The target was the HicB-like antitoxin of toxin-antitoxin system domain-containing protein from the Terrabacteria group.

Target sequence: MKYAVVYERTPNNYCAYAPDLPGCISTGKTWDDVREMIQEAITFHLEDMAENGEPVLLPRMSVGDAMAYHVESLSQAGEDIPDLETTFGTVEVEVATATSTAAPA

Starting minibinder sequence: MPNVEKIKVEFEFKDGKSISVEKEVKNPNEEGAEKFVEEAKEALKEYGKKSLRGIKVHLKYAKKDGDFDVSDLISMLRRLERELEKLENQ

Backbone model:
Amino acid sequence: MKYAVVYERTPNNYCAYAPDLPGCISTGKTWDDVREMIQEAITFHLEDMAENGEPVLLPRMSVGDAMAYHVESLSQAGEDIPDLETTFGTVEVEVATATSTAAPA
Amino acid sequence: MPNVEKIKVEFEFKDGKSISVEKEVKNPNEEGAEKFVEEAKEALKEYGKKSLRGIKVHLKYAKKDGDFDVSDLISMLRRLERELEKLENQ
């Protein structure tokens, strides 16, 4: 499964989040750190939902949709946030217990 | 929204190769977006859509204040994604 991810480079650190998975965020001191951390965060988020019997949130946003989502988020946070660069991409995760469509009635 | 100075779109393939298309944003309009999409489509024809692993979009922000319409960037990307989907279905 491939989830859209937004990475932000700030003067202080790197941040990343997955718009399709509310609350799934990571930070890191380097680019390599945050890339690794967000992949782990997505995997953990999905496993936690499956363990709690919740429906797994499937990826719904394309990279373009994630860009639109991010712009809306920036409007709410104001334009005074000092971002240097933003990268939009996808993260592929392997879910060993991928029973996302097996939610009982 | 910070003013965008440069856009880079990178296509990653399953064999570990990548290609990228870059555009410096001086006048972000629809003409630039269509030209950008055409460049991306032509590059992808050589590599085959079936081997595509993912797409990355990288925005570099300008230092100066500006009136930047991010809607054009979003439209450009969604148009590119639709064109890529057409290539995959053929």

All structures here were computer models, and every effect on binding was predicted from their interfaces rather than measured.

The first variant, Y61N/E81W, lowered predicted affinity. On the binder's third strand, Y61 had lain against target D83, E85 and T86 and hydrogen-bonded to L84 and T86, whereas asparagine made only a backbone bond to D83. On the binder's second helix, tryptophan touched target V63 and G64 but lacked the glutamate's hydrogen bonds to their backbone and to S62. The binder shifted, and the starting design remained the baseline.

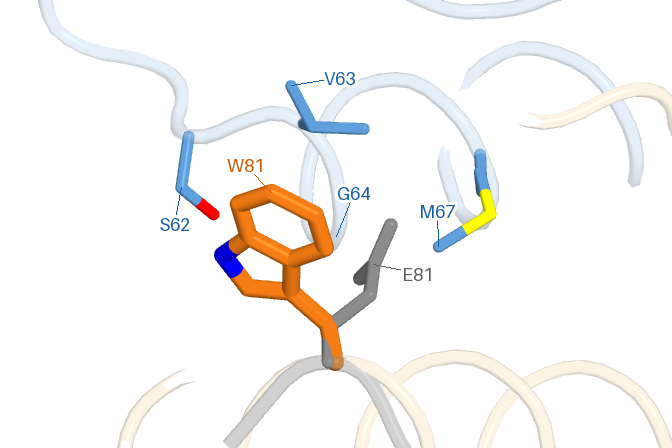
E81W near target S62, V63, G64 and M67, with the old binder laid onto the new pose (old side chain gray, new orange, target residues blue). Only one of the repeated predictions is pictured each time, with dashes for its possible hydrogen bonds; the text follows the consensus of the predictions, so the two can differ.

With V57E/L59F, computed binding went down sharply. Both original strand residues had formed backbone bonds with the target's T86–F88 stretch, while their side chains met its hydrophobic V63, M67 and F88. The variant could not be placed reliably, possibly because glutamate brought a charge into this nonpolar patch.

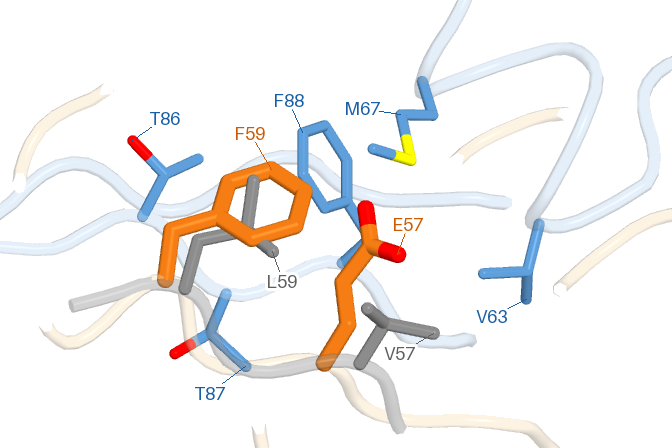
V57E/L59F laid onto the earlier pose, with target V63, M67, T86, T87 and F88.

I55D/V70T was predicted to destabilize the complex. Strand position 55 only grazed target V63 and F88–T90, whether isoleucine or aspartate. On the helix, threonine loosened the contact V70 had made with target V71, and binder L73 lost target M67. Both mutations made a hydrophobic side chain polar, which probably suited these surfaces poorly.

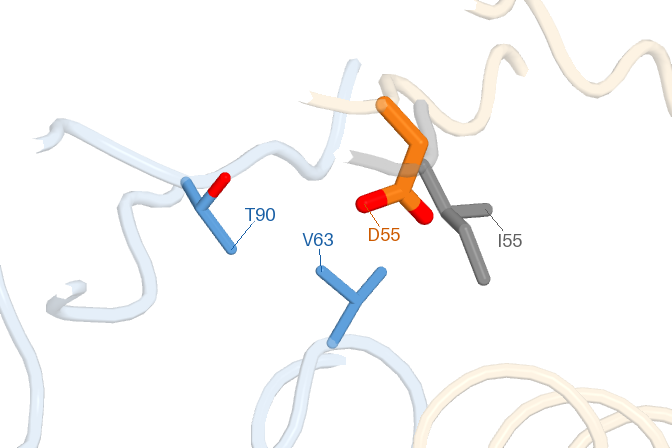
I55D beside target V63 and T90.

Predicted affinity fell with L59F/E81K. Phenylalanine preserved the leucine's contacts with target M67 and F88 and its backbone bond to T86. Lysine exchanged the glutamate's hydrogen bonds at target S62–G64 for a salt bridge to D65, while binder I74 came away from target M67 and A68. The new charge pair apparently did not cover the losses.

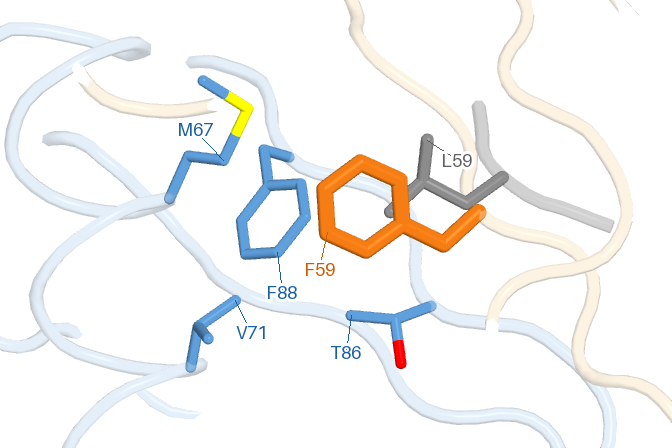
L59F among target M67, V71, T86 and F88.

G54P/K60G was predicted to destabilize the complex severely. Binder G54 had only brushed target T90, and K60 had brushed L84 and E85, so direct contacts did not explain why no dependable binding mode emerged. Proline removes a backbone hydrogen donor and glycine adds flexibility, so either may have disturbed the strand.

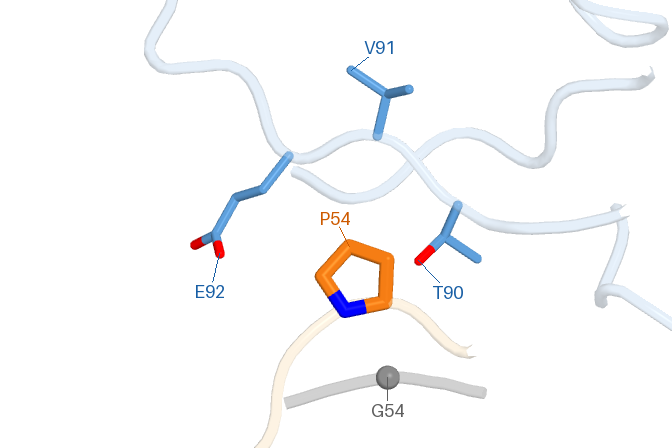
G54P near target T90, V91 and E92.

For R78N/E81A, computed binding went up. Asparagine gave up the arginine's salt bridge to target D65, and alanine replaced the glutamate's hydrogen bonds with nonpolar contact against target G64 and M67. The binder moved: its I74 and L77 reached target V71 and its L80 reached M67, although some earlier helix contacts disappeared. Shorter side chains may have allowed a better seating of the helix. This became the baseline.

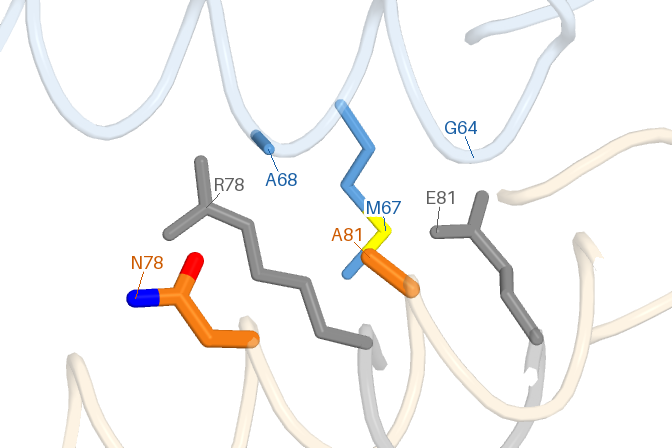
R78N/E81A with target G64, M67 and A68, the old binder laid onto the new pose.

Adding I55M/E85K raised predicted affinity. The longer, flexible methionine rested on target V63, which isoleucine had hardly reached. On the helix, binder E85 had sat near the like-charged target D65, and lysine turned that repulsion into a salt bridge. Binder H58 also gained a hydrogen bond to target E85. Either mutation could have contributed, and both were carried forward.

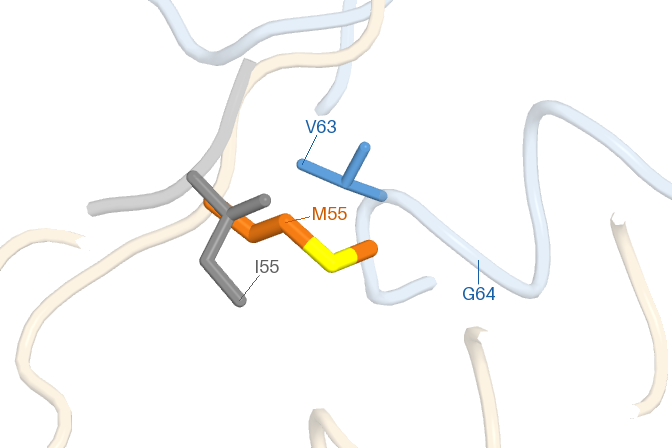
I55M next to target V63 and G64.

K60I/A81L sent computed binding steeply down. Isoleucine touched target E85 as lysine had, but without a complementary charge. Leucine added target G64 to the alanine's contacts with M67 and A68, yet binder L80 lost target M67 and binder K85 no longer rested against D65. The extra bulk may have wedged the helix away.

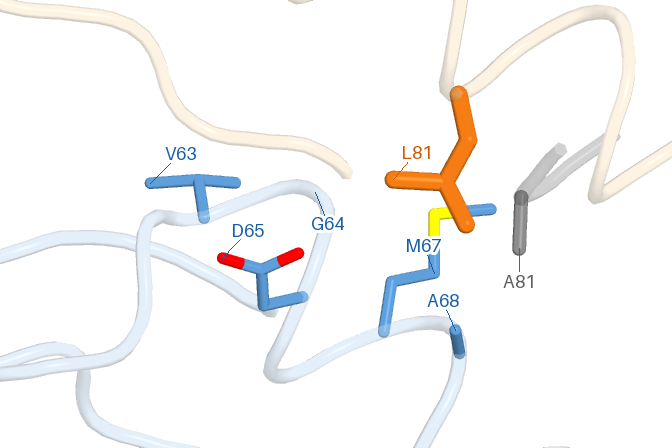
A81L facing target V63, G64, D65, M67 and A68.

A large fall in predicted affinity followed F68Y/L80K. In a binder loop, F68 had leaned on target P82, while helix residue L80 covered target M67. The variant found no reliable position. Tyrosine added just a hydroxyl, whereas lysine put a charge at a hydrophobic contact, making it the likelier, though unproven, cause.

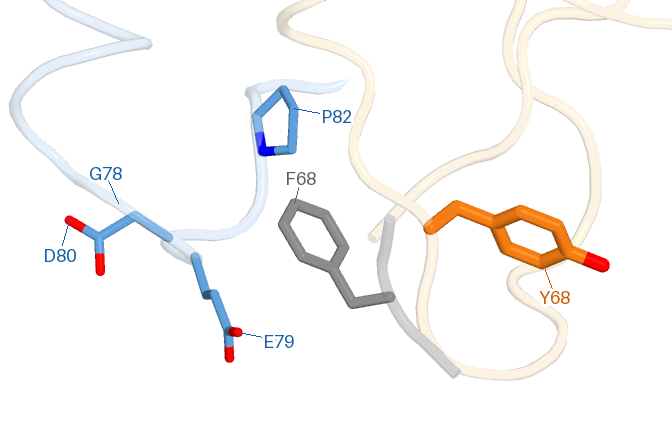
F68Y laid onto the earlier pose, near target G78, E79, D80 and P82.

L80G/E88P was predicted to be strongly destabilizing and left the binder's placement uncertain. Glycine removed the side chain covering target M67. Binder E88 had hydrogen-bonded to target S62 and the backbone of V63 and G64, capping the start of a target helix much as E81 originally did. Proline could not supply those bonds, and both replacements tend to weaken helices.

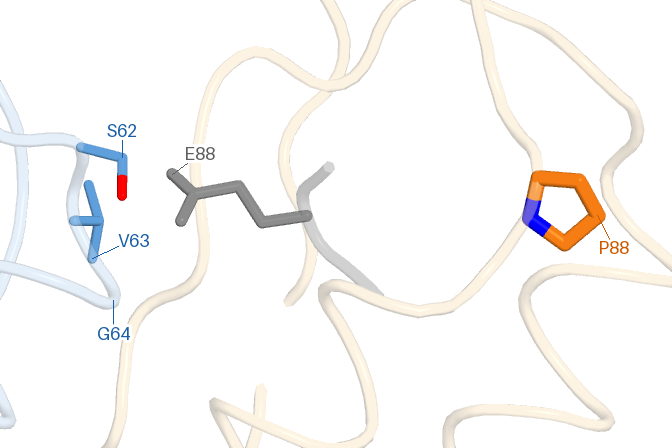
E88P laid onto the earlier pose, with target S62, V63 and G64.

With Y61H/K63F, predicted affinity fell markedly. Binder Y61 had stretched along target L84–T86, bonding to the L84 backbone and to T86, while loop residue K63 had no lasting contact. The model offered no trustworthy complex, perhaps because histidine's smaller ring could not match the tyrosine's reach.

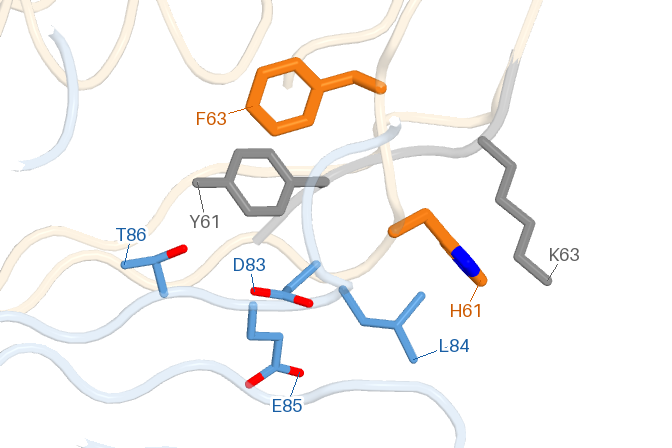
Y61H/K63F laid onto the earlier pose, with target D83, L84, E85 and T86.

Computed binding went far down for I74V/E88Y. Binder I74 had nestled among target V71, L74 and S75, and valine offered one carbon less to fill that space. Tyrosine removed the carboxylate that capped the target helix at S62–G64. With no well-defined pose, neither loss could be singled out.

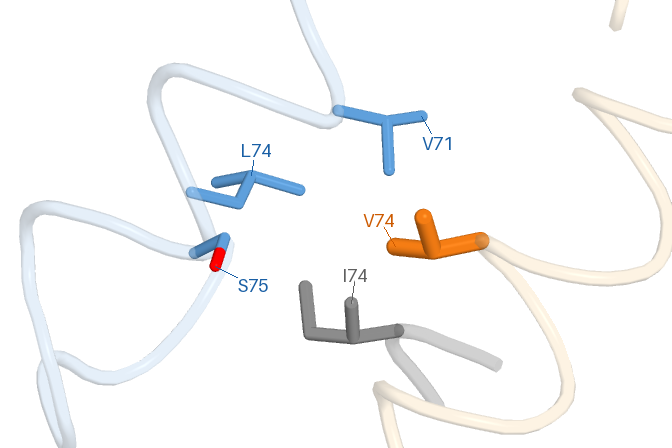
I74V laid onto the earlier pose, beside target V71, L74 and S75.

Y61H/K85E was predicted to destabilize the complex greatly, and the binder had no settled placement. Histidine again replaced the tyrosine lying along target L84–T86. Glutamate at binder position 85 removed the partner for the salt bridge to target D65 and presumably brought back the repulsion.

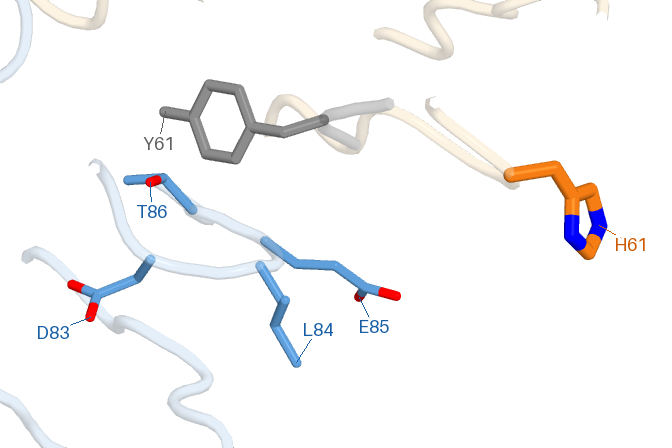
Y61H laid onto the earlier pose, with target D83, L84, E85 and T86.

N78L/A81E lowered predicted affinity. Leucine touched target G64, whereas asparagine had only skimmed V71. Glutamate regained its original hydrogen bonds at target S62–G64, but the binder shifted, and its K56 and H58 lost contact with target T87 and E85, respectively. Binder E88 already served that capping site in the baseline, so a second glutamate may have competed for it.

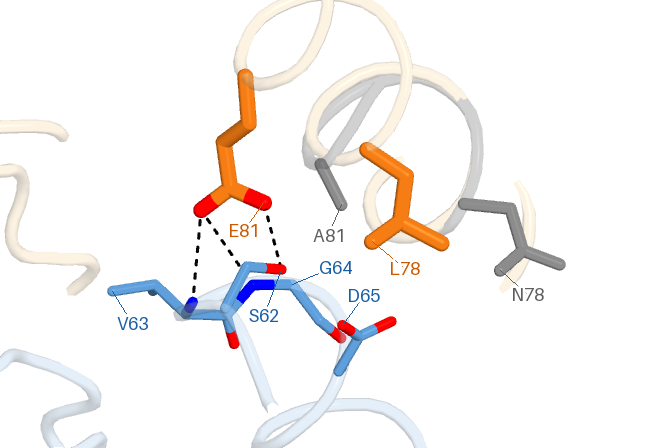
N78L/A81E with target S62, V63, G64 and D65, the old binder laid onto the new pose.

Under Y61R/A81Y, computed binding went down heavily and no convincing arrangement was found. Arginine replaced the aromatic ring along target L84–T86 with a flexible, charged chain. Tyrosine probably crowded the spot where alanine had fitted against target M67 and A68.

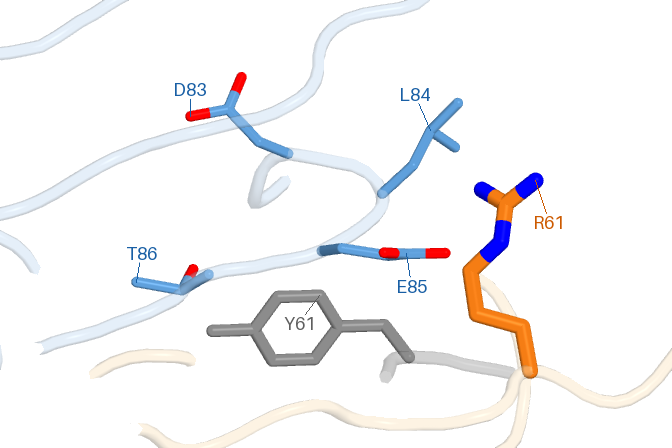
Y61R laid onto the earlier pose, with target D83, L84, E85 and T86.

M1G/N78R was predicted to stabilize the complex. Neither methionine nor glycine at the binder's N-terminus held a steady target contact. Where asparagine had scarcely reached target V71, arginine formed a salt bridge with E72 and a hydrogen bond to S75, the likely source of the gain. The starting residue had thus returned, but on the repositioned helix it paired with target E72 instead of D65. Both mutations were kept.

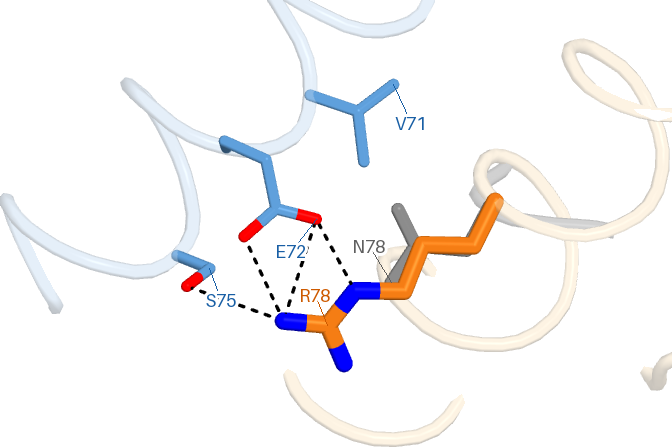
N78R with target V71, E72 and S75.

This variant was the best overall, with a confidently modelled interface and much higher predicted affinity than the start, from which it differed by M1G/I55M/E81A/E85K.

Final sequence: GPNVEKIKVEFEFKDGKSISVEKEVKNPNEEGAEKFVEEAKEALKEYGKKSLRGMKVHLKYAKKDGDFDVSDLISMLRRLARELKKLENQ

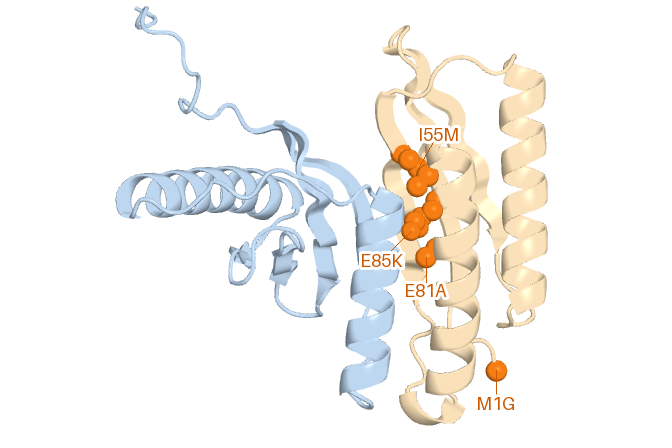
The final complex, with the target pale blue, the binder pale orange and side chains differing from the start as orange spheres.

The predictions favored a binder that pairs a strand with target L84–F88 and lays a helix along target S62–S75. On the strand, that meant methionine at binder position 55 for target V63, hydrophobic V57 and L59 for F88, and tyrosine at 61 for P82 and L84–T86. On the helix, it meant nonpolar V70, I74, L77 and L80 against target I81, L74, V71 and M67, with a small alanine at 81 facing M67 and A68. Charged binder residues completed the interface: R78 for target E72, K85 for D65, and E88 capping the helix at S62–G64.

Because mutations came in pairs, individual effects remained inferences. Even so, the predictions argued against replacing binder Y61 or E88, enlarging A81, putting polar groups on the hydrophobic contacts, placing an acid opposite target D65, or introducing proline or glycine into the binding strand and helix.